Biochemist: What are we starting from?

Structural biologist: An antibody Fv against a helix-turn-helix protein from Cohaesibacter, possibly just one domain of it. All structures and binding effects here are model predictions, not experimental results.

Biochemist: Here is the target: MCDSGHPLQVFMDLKKWKQIEAADALGCAASTISRILKDDRWPPAEMINAVEHLSCGAITFQSFQAYFRNQEAGDAA

And the starting Fv: VH: EVQLVESGGGLVQPGGSLRLSCAASGFTFSKYWMSWVRQAPGKGPEWVANINDDDGDTHYVDSVKGRFTISRDNAKNSLYLQMNSLRAEDTAVYYCAREGKHGYYFAYWGQGTLVTVSS VL: DIQMTQSPSSLSASVGDRVTVTCRASEFTMSAVNWYQQKPGKAPKVLIYALSLLKSGVPSRFSGSGSGTDFTLTISSLQPEDFATYYCQQVEDDIYTFGQGTKLEIK

Predicted complex (target, then binder):
Amino acid sequence: MCDSGHPLQVFMDLKKWKQIEAADALGCAASTISRILKDDRWPPAEMINAVEHLSCGAITFQSFQAYFRNQEAGDAA
Amino acid sequence: EVQLVESGGGLVQPGGSLRLSCAASGFTFSKYWMSWVRQAPGKGPEWVANINDDDGDTHYVDSVKGRFTISRDNAKNSLYLQMNSLRAEDTAVYYCAREGKHGYYFAYWGQGTLVTVSS
Amino acid sequence: DIQMTQSPSSLSASVGDRVTVTCRASEFTMSAVNWYQQKPGKAPKVLIYALSLLKSGVPSRFSGSGSGTDFTLTISSLQPEDFATYYCQQVEDDIYTFGQGTKLEIK
């Protein structure tokens, strides 16, 4: 992944959406998006599906894998 | 390096209470979500409850809601499970588990403590 | 409520065999399915997280894959230390669910 940020944030930046607009499009509360980004965590499965669909494949499940592989590198011993 | 040591298991009658503790070391305890996962004899694991690192939000499997309370004391690097109104089906080895920092998996597990609920 | 059903329930295999364990979710999910190994008298140990990412220190003969409702764990060349019970696990709506397990036995 070329961008250094959380793929959900990258998606929002590509769409030029604030959290409330993204929440509406993704069918969730804005606080859900805020918590995922604040905690730097893996999103719910249906959110990843929606992001992949709404981004026309620009942000995929593999985008999340690549990001979180890098984040988990510091979590070992 | 990461160590999780459970204690407080034992034999208890139905309807009784028991409090489990988990002592954590080798990592910054306050930065991780923590879980209890139990395993009945001859069965697969069953997640029981978790508590997050930030605002103390908790989640429970339906079968223990209203009876079990998960809590943490970050100053003592300790995780707790208060178990009330115990039933025979609560009989299991109870594991303390540290979740992955960014994912929903159980990265490290303790040795477990046995809880037996029997008349 | 998502159920995770593993198959087979048990499996006999020889050292050097390629072994595949399947986990099926009762509903469509792109959830990060995780895989664990458990030996008798021990706690489970995570092998794979986020579908196909190998946990540090886990041998590369282990791999995970899948999509939709069907997920697999593959051991490419079975070693003596791989005889154990394997569990899949996922999360939905803050509820974690394990499969019932697949016991991998020698021969």

How does it sit?

Structural biologist: Numbering is sequential along each chain, and residues without a chain label are the target's. Heavy-chain CDR-H3 lies against the target's D40, R41 and W42 loop and reaches helical F68, Q71, E72 and D75. Light-chain CDR-L1 touches W42, while CDR-L2 covers W42, F61, Q65 and R69.

Biochemist: The first trial is heavy-chain G100F. What happens?

Structural biologist: This CDR-H3 glycine only grazes R41 and E72. The predicted effect is positive, and the variant becomes the parent. The ring packs against Q71, E72 and D75, probably filling space along the helix. E72 swaps partners, losing hydrogen bonds to heavy-chain H102 and Y105 but gaining light-chain K55 and S56.

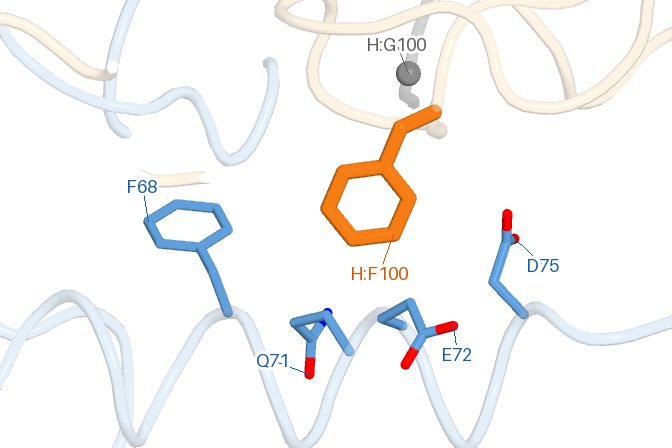
Heavy-chain G100F near target Q71, E72 and D75, with the old side chain gray, the new one orange and target residues blue. These views use one predicted model apiece and draw its polar contacts as dashes; the discussion ignores those that don't recur across predictions.

Biochemist: What about heavy-chain Y105S + light-chain L53R + light-chain D94F?

Structural biologist: The tyrosine brushes E72, the leucine rests on Q65 and R69, and the aspartate forms a salt bridge with R41. The variant scores far below the parent. No reliable pose emerges, but removing that bridge and putting a positive charge beside R69 could both contribute.

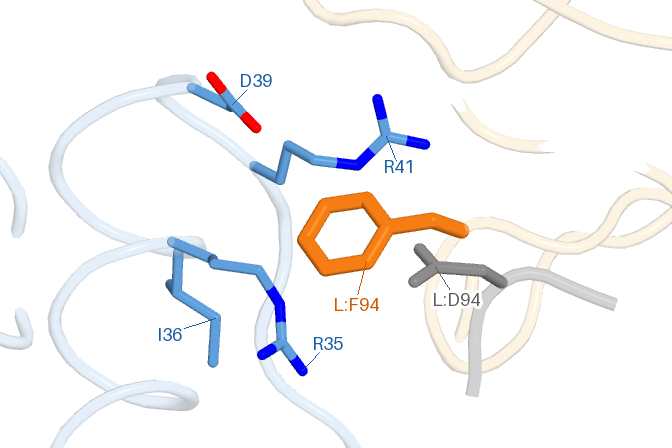
Light-chain D94F with target D39 and R41.

Biochemist: And heavy-chain R98Q + heavy-chain Y104A + light-chain S52A?

Structural biologist: The arginine pairs with D75, the tyrosine lies against W42, and the serine hydrogen-bonds to Q65. This is expected to hurt badly. The model cannot place the Fv with confidence, perhaps because charge, aromatic surface and a hydroxyl all disappear together.

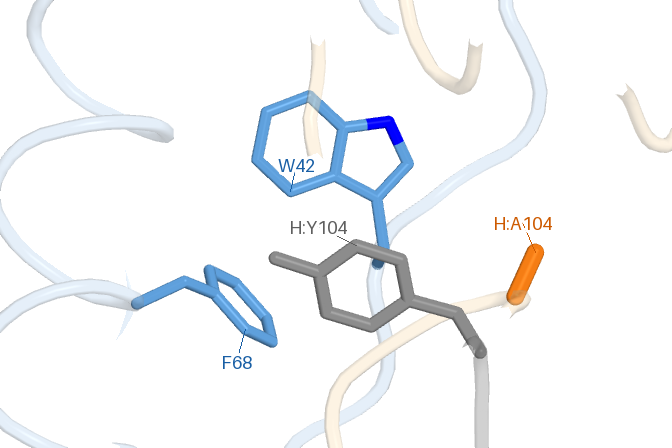
Heavy-chain Y104A with target W42 and F68.

Biochemist: How does heavy-chain F100G + heavy-chain G103I + light-chain A32L fare?

Structural biologist: The phenylalanine covers Q71, E72 and D75, the CDR-H3 glycine has no consistent contact, and the CDR-L1 alanine touches W42. The combination is expected to be a stronger binder and is carried forward. The isoleucine packs against W42, F68 and E72, the leucine keeps W42, and the heavy-chain 101 to 103 backbone hydrogen-bonds to E72. Covering the target's aromatics may outweigh losing the ring and the salt bridges from heavy-chain R98 and light-chain K55.

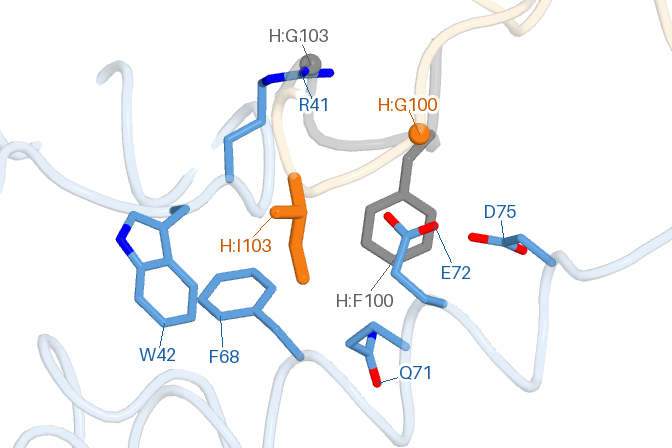
Heavy-chain F100G and G103I with target W42, F68, E72 and D75.

Biochemist: Next is heavy-chain K101R + heavy-chain I103V + light-chain K55E.

Structural biologist: The heavy-chain lysine rests on D75 while its backbone bonds to R41 and E72. The isoleucine touches W42, F68 and E72, and the light-chain lysine now has no regular partner. This scores above the parent and replaces it. Arginine keeps the lysine's contacts, valine keeps F68 and E72 but leaves W42, and glutamate makes no lasting contact. Heavy-chain Y105 also loses a hydrogen bond to E72, so the contacts don't explain the gain.

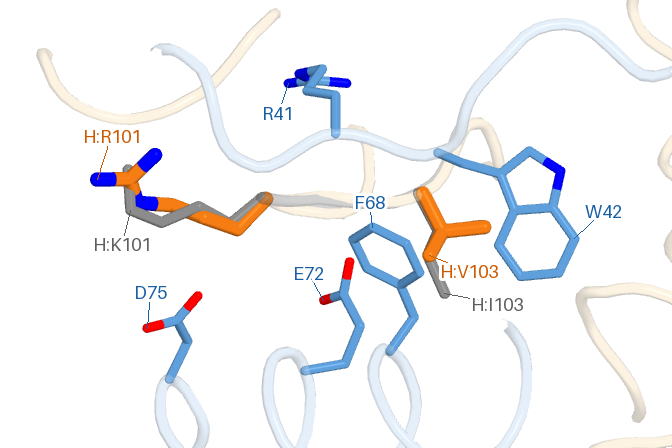
Heavy-chain I103V and K101R with target F68, E72 and D75.

Biochemist: What does heavy-chain G100L + heavy-chain R101S + heavy-chain Y105I do?

Structural biologist: The glycine skims R41 and E72, the arginine holds R41, E72 and D75, and the tyrosine leans on E72. The predicted effect is strongly negative. The pose shifts: leucine reaches E72, but serine keeps only the backbone bond to R41, isoleucine loses contact, and heavy-chain H102 lets go of E72 and D75. New bonds around the target loop apparently cannot replace that hold on the helix.

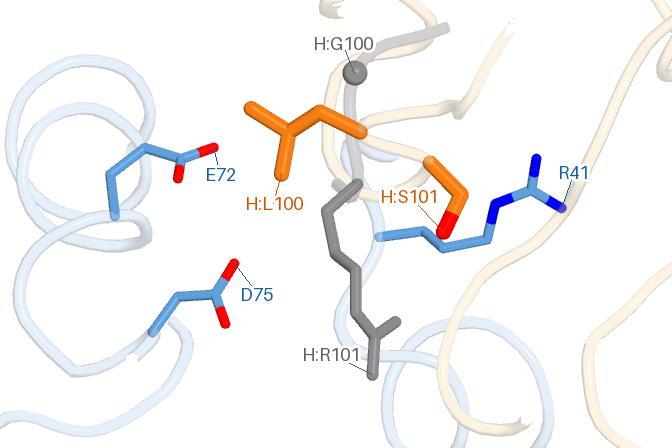
Heavy-chain R101S and G100L with target R41, E72 and D75.

Biochemist: And heavy-chain Y32I + heavy-chain R101N + light-chain Y49L?

Structural biologist: The heavy-chain tyrosine grazes D75, the arginine packs against it, and the light-chain framework tyrosine brushes R69 and E72. The set is predicted to be harmful. Asparagine preserves the arginine's contacts and adds a hydrogen bond to D75, while neither tyrosine replacement keeps a contact. The cost may lie in those lost rings or in removing positive charge near acidic residues.

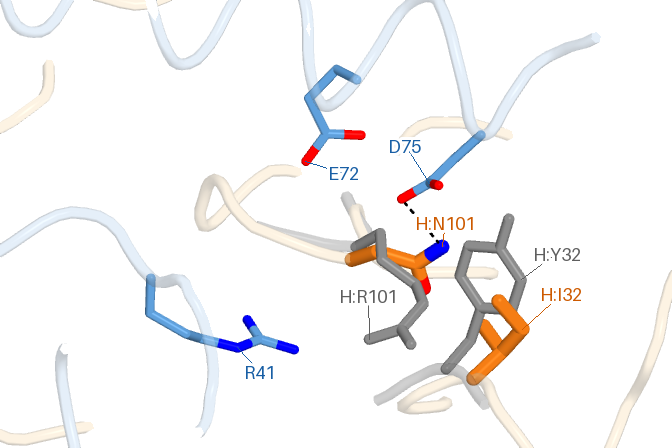
Heavy-chain R101N and Y32I with target R41, E72 and D75.

Biochemist: How about heavy-chain Y104H + heavy-chain Y105P + light-chain S31Y?

Structural biologist: The first tyrosine packs against R41 and W42, the second against E72, and the serine just reaches A45. A much weaker binder is expected. The new tyrosine settles on A45 and histidine hydrogen-bonds to R41, but both old tyrosines' packing is gone. Heavy-chain R101 also loses its backbone bond to E72, possibly because proline distorts CDR-H3.

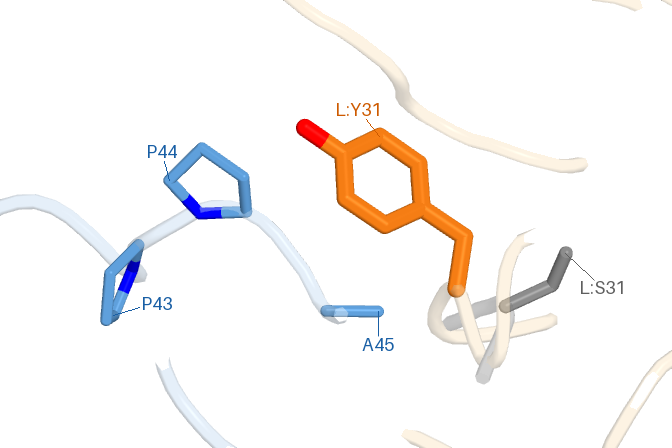
Light-chain S31Y with target P43, P44 and A45.

Biochemist: What comes of heavy-chain D55H + light-chain A50L + light-chain L53D?

Structural biologist: The CDR-H2 aspartate has no stable contact. The alanine touches W42 and bonds to Q65 through its backbone, and the leucine covers Q65 and R69. The variant scores below the parent. Histidine finds no partner, the new leucine adds F68 and R69, and the new aspartate forms a salt bridge with R69 but leaves Q65. Heavy-chain V103 loses F68, and heavy-chain H102 stops packing against E72, so the added bulk may crowd CDR-H3.

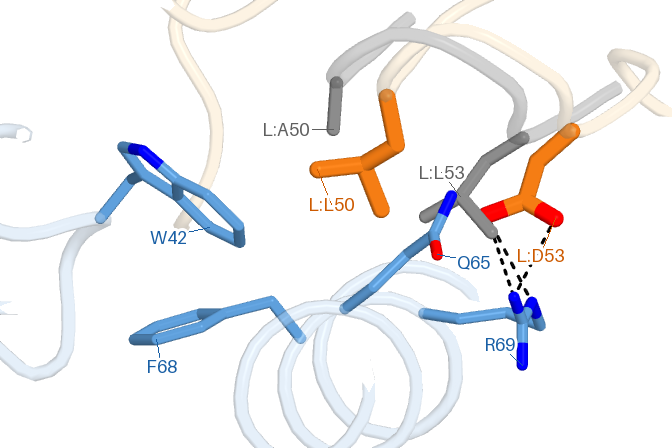
Light-chain A50L and L53D with target W42, Q65, F68 and R69.

Biochemist: What about heavy-chain A107K alone?

Structural biologist: This CDR-H3 alanine makes no consistent contact. The mutation is predicted to be harmless but no real help, so the parent stays. Lysine only grazes E72, probably too loosely for the opposite charges to matter.

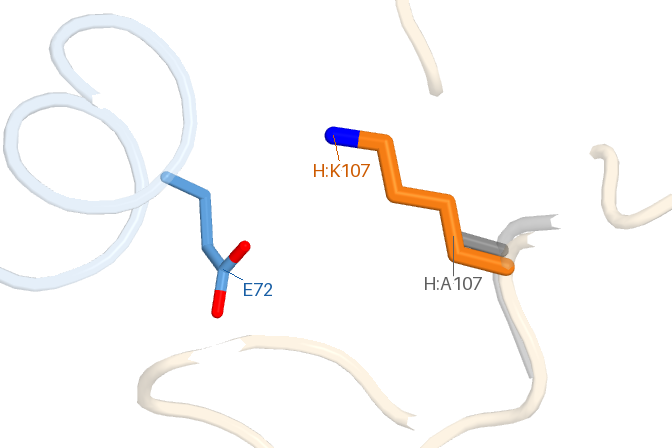
Heavy-chain A107K with target E72.

Biochemist: And light-chain M30K?

Structural biologist: The CDR-L1 methionine brushes A45 and N49. The predicted effect is neutral, and the parent is kept. Lysine makes no lasting contact, suggesting that this edge contributes little.

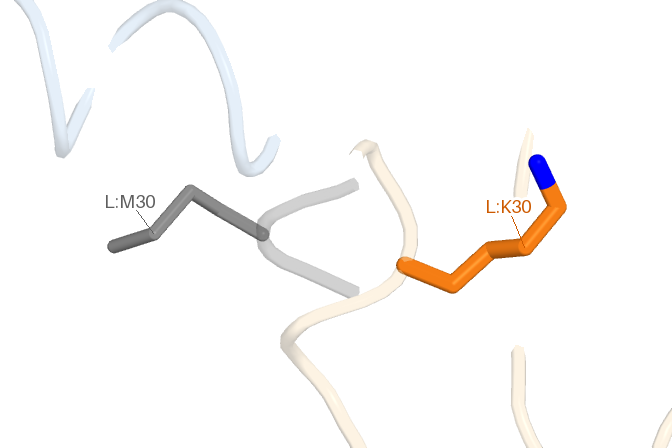
Light-chain M30K, with the old binder laid onto the new pose and no target residue close enough to draw.

Biochemist: How does heavy-chain Y32W + heavy-chain N52Q + light-chain S52Y do?

Structural biologist: The tyrosine skims D75, the asparagine has no regular partner, and the serine hydrogen-bonds to Q65. Together the mutations are expected to hurt considerably. Neither heavy-chain replacement holds a contact, and the new tyrosine trades Q65 for F61. The pose moves, costing CDR-H3 its packing against F68 and some backbone bonds to E72. The larger side chains may not fit the original arrangement.

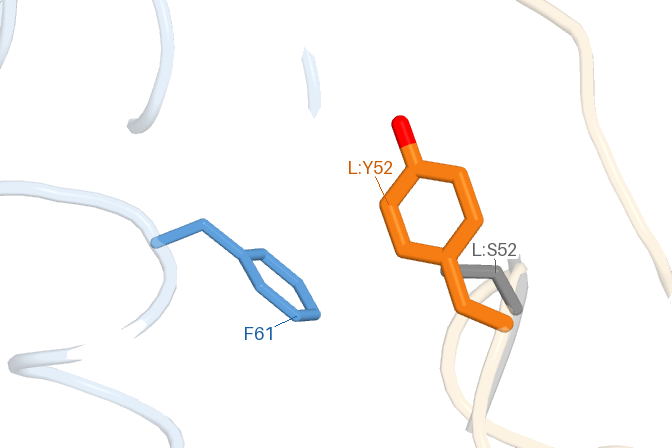
Light-chain S52Y with target F61, the old binder laid onto the new pose.

Biochemist: Now heavy-chain D55N + heavy-chain R101G + heavy-chain H102D?

Structural biologist: The aspartate has no stable contact, while the arginine touches R41, E72 and D75. The histidine packs among D40, F68, Q71 and E72, hydrogen-bonds to D75 and the D40 backbone, and pairs backbones with W42. The variant scores well below the parent. Its pose is uncertain, but an aspartate in this acidic pocket would probably be repelled, and glycine may loosen the loop.

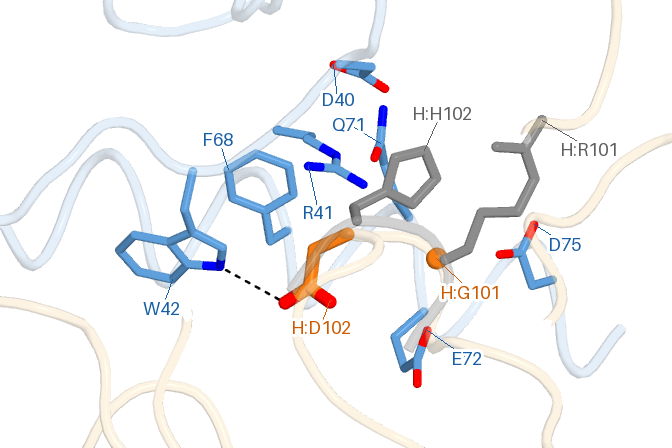
Heavy-chain H102D and R101G with target D40, W42, F68, Q71, E72 and D75.

Biochemist: What of heavy-chain D54E + heavy-chain V103P + light-chain Y49N?

Structural biologist: The aspartate lacks a steady partner, the valine packs against F68 and E72 with a backbone bond to E72, and the tyrosine grazes R69 and E72. This is predicted to be very harmful. No dependable pose appears. Proline has no backbone NH to offer E72, which is one plausible cause.

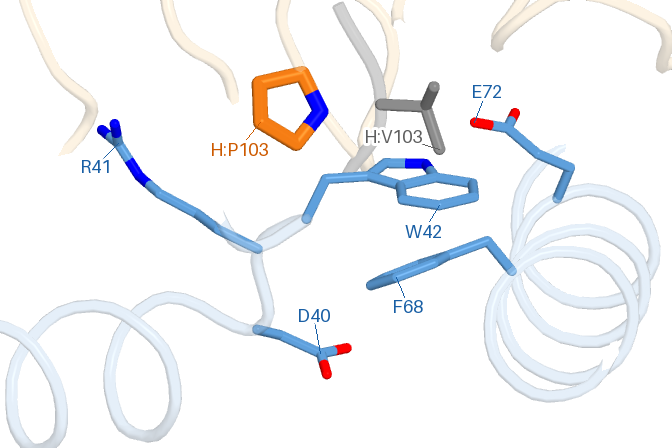
Heavy-chain V103P with target W42, F68 and E72.

Biochemist: And heavy-chain Y104L + light-chain Y49F + light-chain A50P?

Structural biologist: The heavy-chain tyrosine lies against R41 and W42, the light-chain one brushes R69 and E72, and the alanine meets W42 and Q65. The predicted effect is sharply negative. The placement is unreliable, though leucine cannot stack like a ring and proline could disturb the backbone bond to Q65.

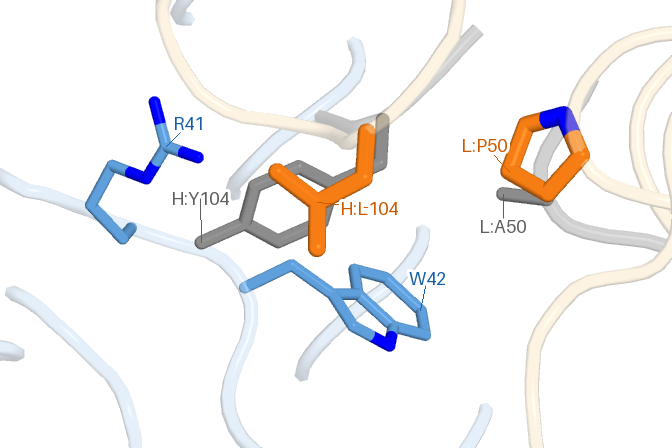
Heavy-chain Y104L and light-chain A50P with target R41 and W42.

Biochemist: What happens with heavy-chain Y105W + light-chain Y49D + light-chain L53I?

Structural biologist: The heavy-chain tyrosine rests on E72, the light-chain one skims R69 and E72, and the leucine covers Q65 and R69. This is expected to be a far weaker binder. Without a trustworthy pose, I can only suggest that aspartate repels E72 or tryptophan overfills the space beside it.

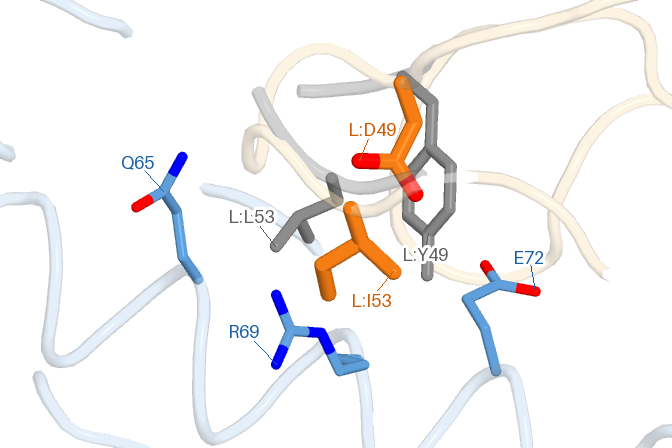
Light-chain L53I and Y49D with target Q65, R69 and E72, the variant laid onto the earlier design's pose.

Biochemist: Which design is best overall?

Structural biologist: The one from the fifth trial, which differs from the start by heavy-chain K101R + heavy-chain G103V + light-chain A32L + light-chain K55E. It scores far above the starting design, with a moderately confident predicted interface.

Its sequence is: VH: EVQLVESGGGLVQPGGSLRLSCAASGFTFSKYWMSWVRQAPGKGPEWVANINDDDGDTHYVDSVKGRFTISRDNAKNSLYLQMNSLRAEDTAVYYCAREGRHVYYFAYWGQGTLVTVSS VL: DIQMTQSPSSLSASVGDRVTVTCRASEFTMSLVNWYQQKPGKAPKVLIYALSLLESGVPSRFSGSGSGTDFTLTISSLQPEDFATYYCQQVEDDIYTFGQGTKLEIK

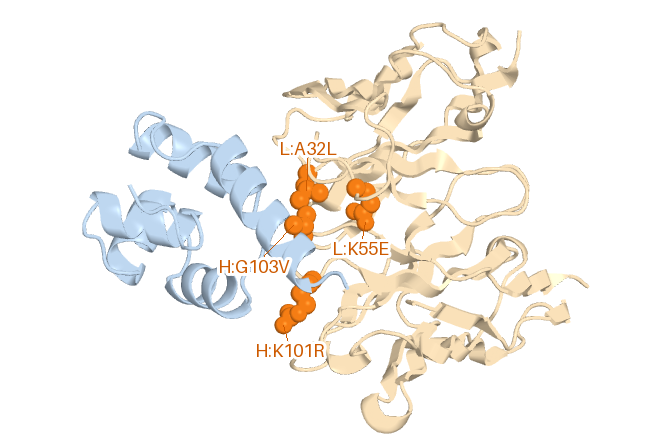
The whole final complex, with the target pale blue, the binder pale orange and side chains that differ from the start as orange spheres.

Biochemist: So what does this target want?

Structural biologist: The predictions favor a CDR-H3 that bridges the target's D40 to W42 loop and the helix bearing F68, E72 and D75, with its backbone bonded to R41, W42 and E72. On the heavy chain, that means a long basic residue at 101, histidine at 102, a branched hydrophobic residue at 103, and tyrosines at 104 and 105. On the light chain, they favor leucine at 32 against W42, small residues at 50 and 52 by Q65, and leucines at 51 and 53 over F61, Q65 and R69.

Most mutations come in groups, so individual preferences are tentative. The predictions argue against prolines in the contact loops, an acid at heavy-chain 102, replacing the CDR-H3 tyrosines or light-chain Y49, and bulk at light-chain 50 or 52. Lysines added at the rim bring no predicted gain, and new contacts elsewhere do not appear to compensate when CDR-H3 loses its hold on F68 and E72.